Client: My target is a CheW-like domain-containing protein from Anaeromyxobacter, or possibly one domain of it.

Target sequence: MSARATLEELRAEFDAAFDAPPAGPAPAEVPLLVLRAGAGRVAVRALETGGLVACGRIEPVPSRRRELLGVTGLRGTLLPVYGLARLLGLEEGGEAPRWLLLAGGPARLGLAFGALEAYRRVPAAALEAARGGAGPLRELVRLEGAAVPVASLPALLREIGLS

Starting nanobody: QVQLQESGGGLVQPGGSLRLSCAASGDVSSIRKVGWYRQSPGKQRELVATINLLGNTKHVYSVKGRFTISRENAKNAWYLQMNSLKPEDTGVYYCHARRAMRGDSWGQGTQVTVSS

In silico complex, binder last:
């Protein structure tokens, strides 16, 4: 994949990798999505997600949870949508979210974010414990010399109450 | 719950330095952003500096270049290094933690007095 892959190419690569079932024992490589959540760059394990869809209209709902952006329709049901930057405590950018990561098993919620920057397959050994890691950011991976935190979707789901 | 304990305050002459510490205990994994706030006599509590989960910092104009917020991940501790202190920096300094999906937490505060 070139260094400046188009959004369509990145989406297609993710969809292909996500839809393929594992052929046997867990692979030695870990597929990661590198994405922009507000002002922050984070990675997530692709296999921890339930898929990636374009972010449709989000209807705001009143809530004590500032991280809940609202609800959106998906396949005939209402899907609660949380802001990924908000869940991570990161400064929100000015961009409306363009993507949802589906999570919680059978698509029980969506995590909204602004951009998919890369799809990478890395050796499992490249995932390092973040020294003194906090909350869902307990791992990192180095990509082109830059450390990128790896967010744990299971940890985020536990915080939302979908453990 | 998250408990926050400040330390490091005291009396210092103008131009001096202090380092405030904030230690967190309890449900520390919920913490997303830590800030230092201060309250001068007769004034409302005001933000001084914040640091987020990625280590990005923000300092208010009045302390920029003089104060530095930092984090020690292994100890669940945050610091405010205060240099070139001025009498107007006098006040009670509070540690604040914003938590994911939970209510915020505040420390009890530590007094900083800058007096000639």
């Amino acid at each position: 994949m070139s260094a400046r892959a188009t959004l369509e190419e990145l989406r297609a690569e993710f969809d292909a990798a996500f839809d393929a079932p594992p052929a046997g024992p867990a692979p030695a490589e870990v597929p990661l999505l590198v994405l922009r959540a507000g002002a922050g760059r984070v990675a997530v394990r692709a296999l921890e997600t339930g898929g990636l869809v374009a972010c449709g209209r989000i209807e705001p709902v009143p809530s004590r949870r500032r991280e809940l952006l609202g609800v959106t329709g998906l396949r005939g049901t209402l899907l609660p949508v949380y802001g990924l930057a908000r869940l991570l405590g990161l400064e929100e950018g000015g961009e409306a979210p363009r993507w949802l990561l589906l999570a919680g098993g059978p698509a029980r919620l969506g995590l909204a974010f602004g951009a998919l920057e890369a799809y990478r397959r890395v050796p499992a050994a490249a995932l390092e414990a973040a020294r003194g890691g906090a909350g869902p950011l307990r791992e990192l991976v180095r990509l082109e010399g830059a450390a990128v935190p790896v967010a744990s979707l299971p940890a985020l789901l536990r915080e939302i109450g979908l453990s | 719950q998250v408990q926050l304990q400040e330390s490091g305050g005291g009396l210092v002459q103008p131009g001096g330095s202090l380092r405030l510490s904030c230690a967190a205990s309890g449900d520390v994994s919920s913490i997303r952003k830590v800030g230092w706030y201060r309250q001068s006599p007769g004034k409302q509590r005001e933000l001084v500096a914040t640091i987020n989960l990625l280590g990005n910092t923000k300092h208010v104009y009045s302390v920029k270049g003089r104060f530095t917020i930092s984090r020690e991940n292994a100890k669940n501790a945050w610091y405010l290094q205060m240099n070139s202190l001025k009498p107007e920096d006098t006040g009670v300094y509070y540690c604040h933690a914003r938590r994911a999906m939970r209510g915020d937490s505040w420390g009890q505060g530590t007094q900083v007095t800058v007096s000639s």

Where is the site?

Consultant: It spans the target's loops around Arg66, Gly89 and Ala134, helical residues including Leu87 and Glu159, and strand residues Tyr82 and Pro149. Numbering is sequential along each chain, with no antibody scheme. All structures and binding effects here are computed estimates, untested by experiment.

Client: The first trial pairs Arg32Gly with Arg99Lys. In CDR1, Arg32 forms a salt bridge with the target's Glu159, hydrogen-bonds to the Leu87 backbone and lies against Leu88, Gly89 and Pro136. Arg99, in CDR3, grazes Glu67.

Consultant: Predicted affinity falls sharply, and no reliable pose emerges. Glycine cannot supply arginine's charge or reach, which is the likelier cause, though the substitutions are not separated.

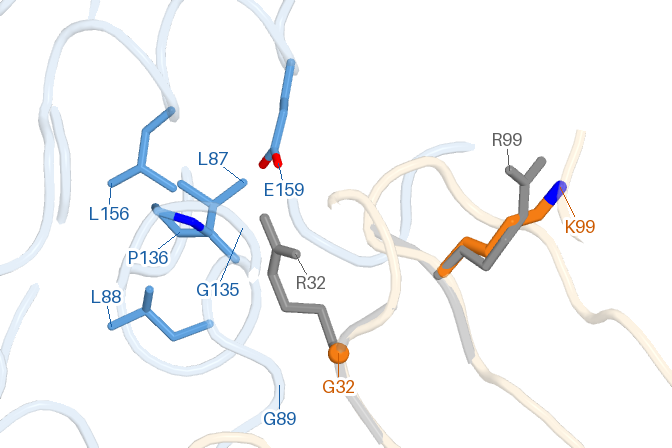
Arg32Gly and Arg99Lys overlaid on the earlier pose near Leu87 and Glu159, with old side chains gray, new ones orange and target residues blue. Dashes in these pictures mark polar contacts in a single prediction; the discussion ignores those that don't recur across predictions.

Client: What about Leu53His? This CDR2 leucine rests on the target's Ala134 and Leu137.

Consultant: It is predicted to be severely damaging, leaving the nanobody's placement uncertain. A flat, polar ring probably fits this nonpolar patch poorly.

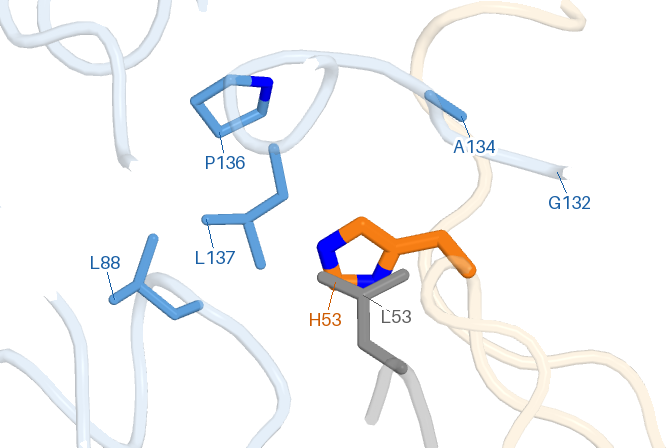
Leu53His beside the target's Ala134, Pro136 and Leu137.

Client: And Ala100Phe with Met101Gly in CDR3? Ala100 brushes the target's Glu67, Leu87 and Glu159. Met101 nestles among Arg65, Glu67, Tyr82, Leu87, Glu159 and Ile160, its backbone hydrogen-bonding to Glu67.

Consultant: The modelled interaction gets much weaker, with no dependable pose. Removing methionine may empty a pocket, phenylalanine may crowd its rim, or both.

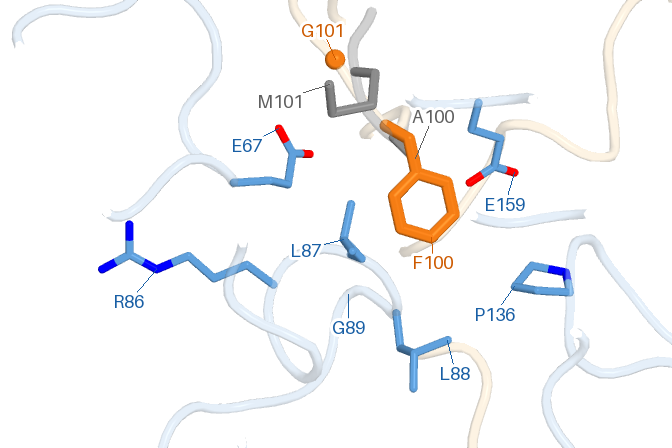
Ala100Phe and Met101Gly overlaid on the earlier pose near the target's Glu67, Leu87 and Glu159.

Client: How do Ser29Asn and Asn56Thr fare? Ser29 in CDR1 skims the target's Gly135, Arg138 and Glu159, while Asn56 in CDR2 has no lasting contact.

Consultant: The pair is predicted to be advantageous and becomes the current lead. Asn29 hydrogen-bonds to Arg138, plausibly because its amide reaches farther than serine's hydroxyl. Thr56 makes no stable contact, but a contribution from it cannot be excluded.

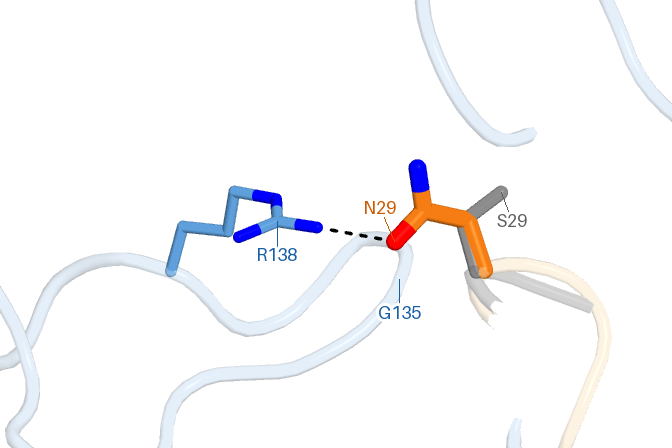
Ser29Asn beside the target's Gly135 and Arg138.

Client: On that design, what does Lys33Ile do? Lys33, in CDR1, forms a salt bridge with the target's Glu91.

Consultant: Predicted affinity rises, so Ile33 joins the current lead. It sits against Gly89, while the nanobody's Lys58 takes over the bridge to Glu91. The design seems to gain nonpolar packing without giving up the charge pair.

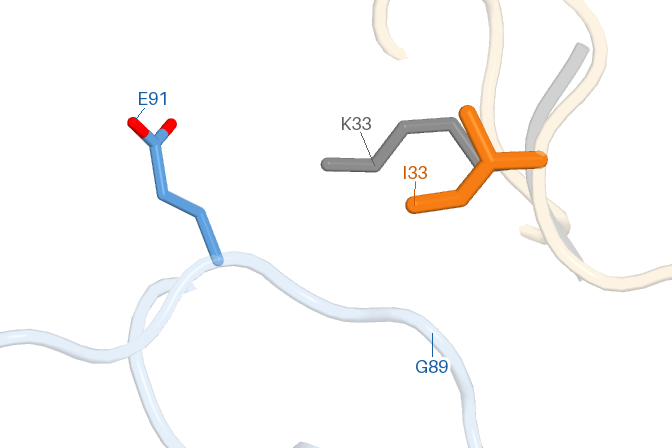
Lys33Ile beside the target's Gly89 and Glu91.

Client: Next come Leu53Ile and Arg98Asp. Leu53 now touches the target's Ala134, Pro136 and Leu137, and Arg98 in CDR3 lies near the like-charged Arg66.

Consultant: Together they are computed to be unfavorable. Ile53 keeps Ala134 and Leu137 but loses Pro136, and Asp98 hardly reaches Arg66. Branching nearer the backbone may spoil the fit at 53, while the charge reversal yields no salt bridge to compensate.

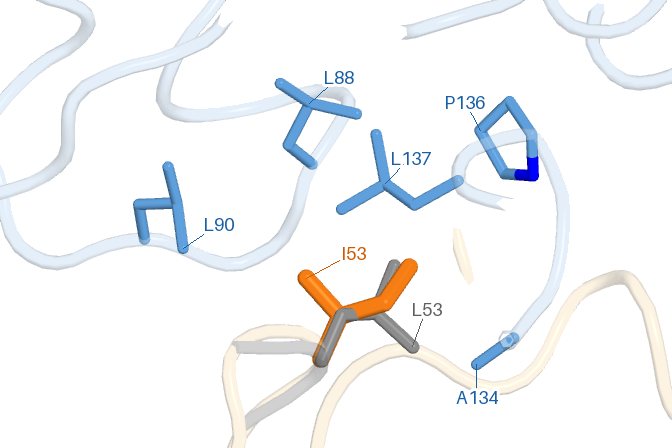
Leu53Ile among the target's Ala134, Pro136 and Leu137.

Client: What of Leu54Tyr with Asp104Arg? Leu54 in CDR2 leans on the target's Leu90 and Pro149, and Asp104 in CDR3 has no steady partner.

Consultant: They are predicted to weaken binding greatly, and the pose becomes unreliable. Tyrosine may be too large for that recess, and another arginine could repel the target's Arg66.

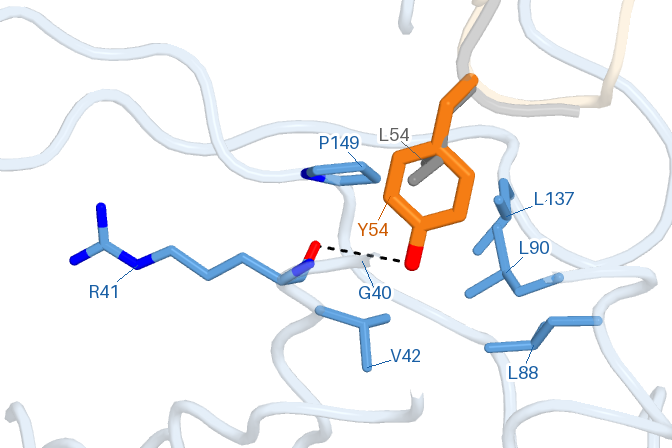
Leu54Tyr near the target's Val42, Leu90 and Pro149.

Client: Consider Asn29Gln and Asn52Trp. Asn29 contacts the target's Gly135 and hydrogen-bonds to Arg138, while Asn52 in CDR2 just brushes Gly89 and Leu90.

Consultant: Predicted affinity falls. Gln29 hydrogen-bonds to Arg138 and the Gly135 backbone, and Trp52 lies on Leu90 and Glu91. The nanobody's Leu53, however, leaves Ala134 for Gly89, where it packs and forms a backbone hydrogen bond. That shift may cost more than the new contacts return.

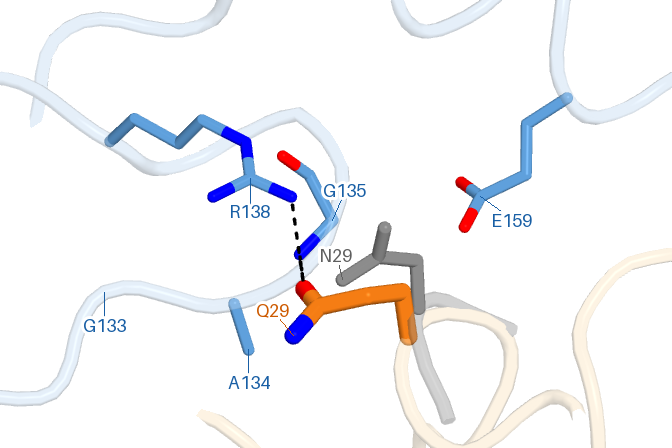
Asn29Gln beside the target's Gly135 and Arg138.

Client: And Arg98Trp with Ala100Arg? Arg98 is still near the target's Arg66, and Ala100 lightly touches Glu67, Leu87 and Glu159.

Consultant: This is computed to be strongly unfavorable, with no trustworthy placement. Nearby glutamates might suit an arginine, but both side chains grow and CDR3 may lack the room.

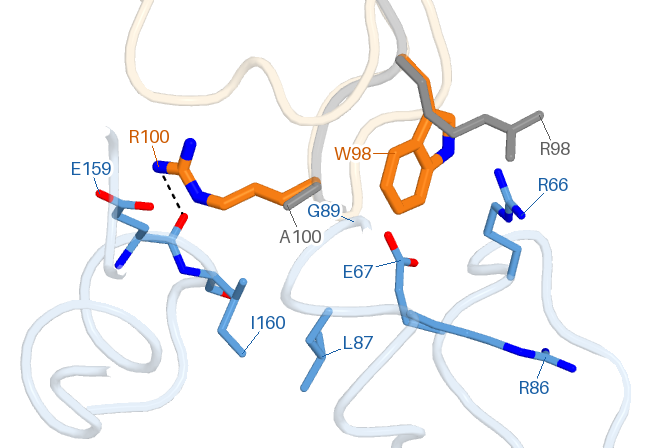
Arg98Trp and Ala100Arg near the target's Arg66, Glu67 and Glu159.

Client: What happens with Asn52Met and Leu54Thr? Asn52 grazes the target's Gly89 and Leu90, and Leu54 rests on Leu90 and Pro149.

Consultant: The modelled interaction gets weaker. Met52 meets Glu91 and the nanobody's framework Asn73 gains a hydrogen bond to the Gly133 backbone, but Thr54 only skims Leu90, Leu137 and Pro149. Its hydroxyl may be a poor match for these hydrophobic neighbors, though Met52 could share the blame.

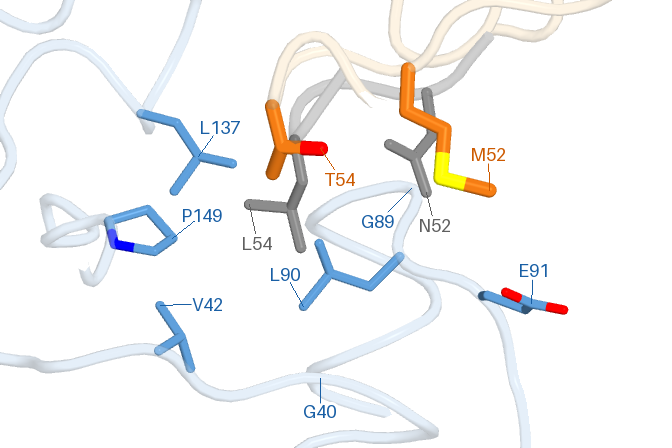
Asn52Met and Leu54Thr near the target's Leu90, Glu91 and Pro149.

Client: How about Asn52Gly with Leu53Met? Asn52 has those light contacts, and Leu53 covers the target's Ala134, Pro136 and Leu137.

Consultant: Predicted affinity falls steeply. Gly52 has no stable contact, and Met53 retains Ala134 and Leu137 but not Pro136. These small differences hardly explain so large a drop; glycine might also loosen CDR2.

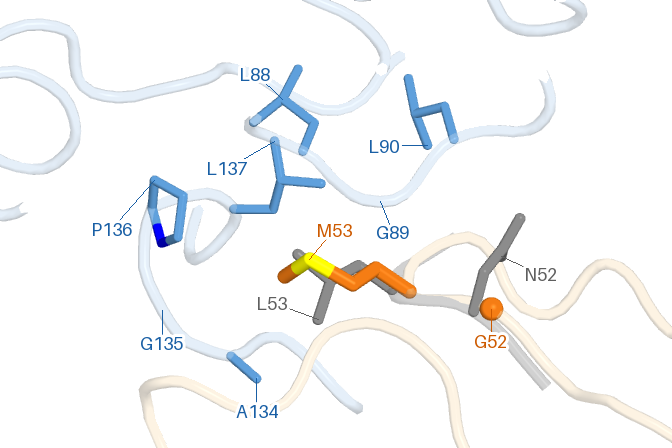
Asn52Gly and Leu53Met near the target's Gly89, Ala134 and Leu137.

Client: Take Arg32Lys with Leu53Phe. Arg32 holds the target's Glu159 and Leu87 backbone while packing on Leu88, Gly89 and Pro136. Leu53 occupies its patch by Ala134 and Leu137.

Consultant: The combination is predicted to be highly damaging, and its pose is unresolved. Lysine keeps the charge but lacks arginine's broad hydrogen-bonding head, and phenylalanine adds rigid bulk. Either could be responsible.

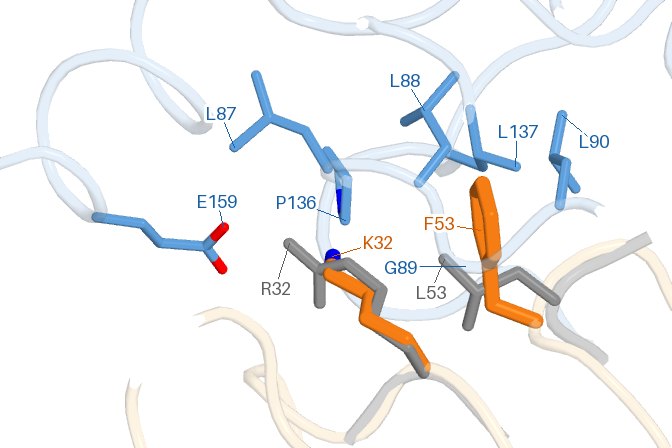
Arg32Lys and Leu53Phe overlaid on the earlier pose near the target's Leu87, Leu137 and Glu159.

Client: What about Leu54Val and Gly55Asn? Leu54 contacts the target's Leu90 and Pro149, whereas Gly55 has no steady partner.

Consultant: They are predicted to strengthen binding, and both enter the current lead. Val54 keeps both contacts, Asn55 makes no lasting one, and the nanobody's Asn73 hydrogen-bonds to the Gly133 backbone. That bond also appears with Thr54, so it is not enough alone. Valine is similar in size to threonine but nonpolar, which may suit the recess, although Asn55 could help by shaping the loop.

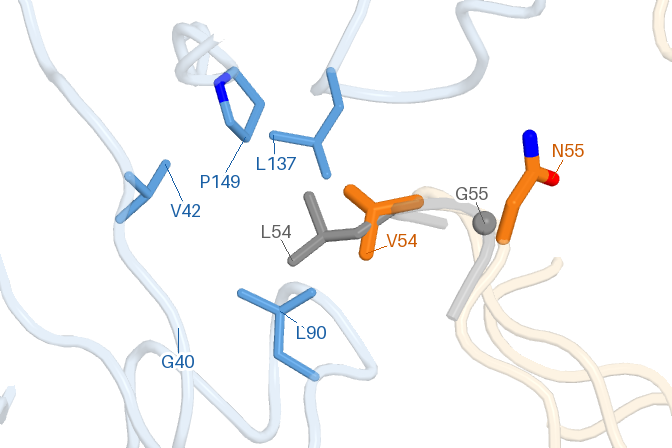
Leu54Val and Gly55Asn near the target's Leu90, Leu137 and Pro149.

Client: And Asp104Tyr? In this lead, Asp104 forms a salt bridge with the target's Arg66.

Consultant: The substitution is computed to be unfavorable. Tyr104 finds no stable partner, and although the nanobody's Asn73 gains a hydrogen bond to the Gly132 backbone, the lost charge pair probably matters more.

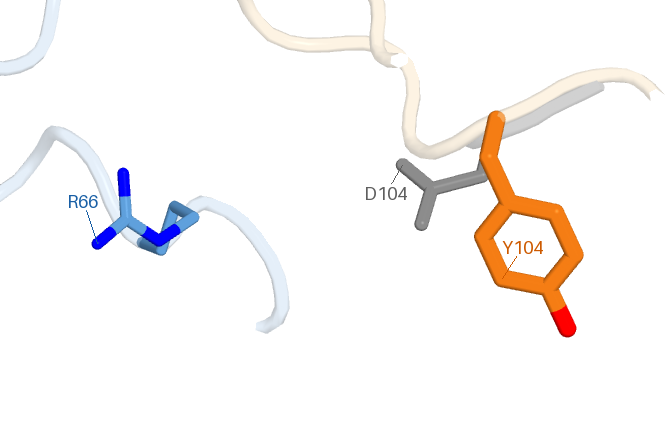
Asp104Tyr near the target's Arg66.

Client: What does Leu53Phe do alone? Here Leu53 sits on the target's Ala134 and Leu137.

Consultant: The modelled interaction gets far weaker. Phe53 keeps only Leu137, while Val54 loses the target's Leu90 and Asn73 its bond to Gly133. The ring seems to push its neighbors out of place. It could therefore account for the earlier drop alongside Arg32Lys, leaving lysine's own effect unknown.

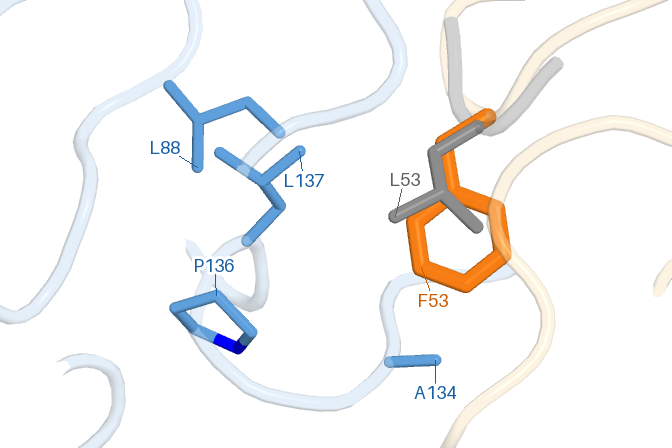
Leu53Phe among the target's Leu88, Ala134, Pro136 and Leu137.

Client: And Asn29Asp, where Asn29 hydrogen-bonds to the target's Arg138?

Consultant: It is predicted to be tolerated, with essentially no change, so the current lead keeps Asn29. Asp29 forms a salt bridge with Arg138, but the cost of stripping water from a charge may cancel the gain.

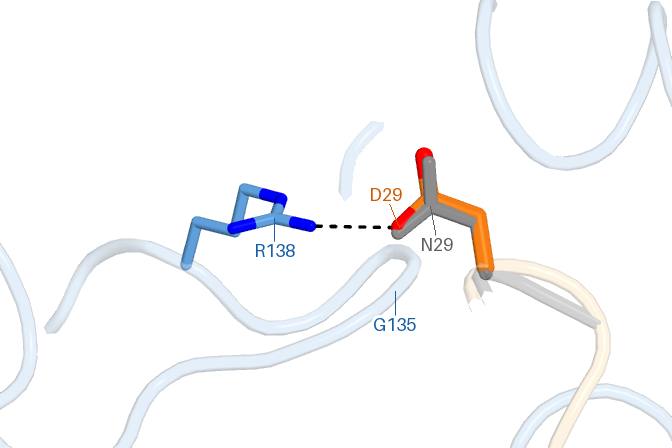
Asn29Asp beside the target's Gly135 and Arg138.

Client: Which design is best overall?

Consultant: The one carrying Ser29Asn, Lys33Ile, Leu54Val, Gly55Asn and Asn56Thr. Its predicted binding is far stronger than the starting nanobody's, and its interface is modelled with confidence.

Final sequence: QVQLQESGGGLVQPGGSLRLSCAASGDVNSIRIVGWYRQSPGKQRELVATINLVNTTKHVYSVKGRFTISRENAKNAWYLQMNSLKPEDTGVYYCHARRAMRGDSWGQGTQVTVSS

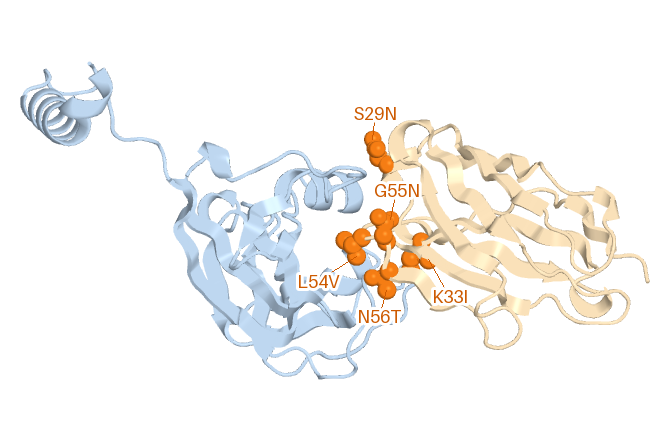
The final complex, with the target pale blue, the nanobody pale orange and side chains that differ from the start as orange spheres.

Client: So what does this target want from a binder?

Consultant: The predictions favor keeping Arg32 against the target's Glu159 and Leu87 backbone, and Met101 in the pocket by Tyr82 and Ile160, though neither is changed alone. The evidence is clearest for leucine at 53, on Ala134 and Leu137, since every design replacing it fares worse. They also favor isoleucine at 33 over Gly89, and apparently a compact nonpolar residue at 54 against Leu90 and Pro149.

Around these, the models favor asparagine or aspartate at 29 for the target's Arg138, Lys58 for Glu91 and Asp104 for Arg66, with framework Arg71 and Asn73 hydrogen-bonding to the Gly132 and Gly133 backbone. They argue against rings at 53 and, less certainly because the substitutions come in pairs, against replacing Asn52 or Arg98, placing tyrosine or threonine at 54, or adding bulk at 100.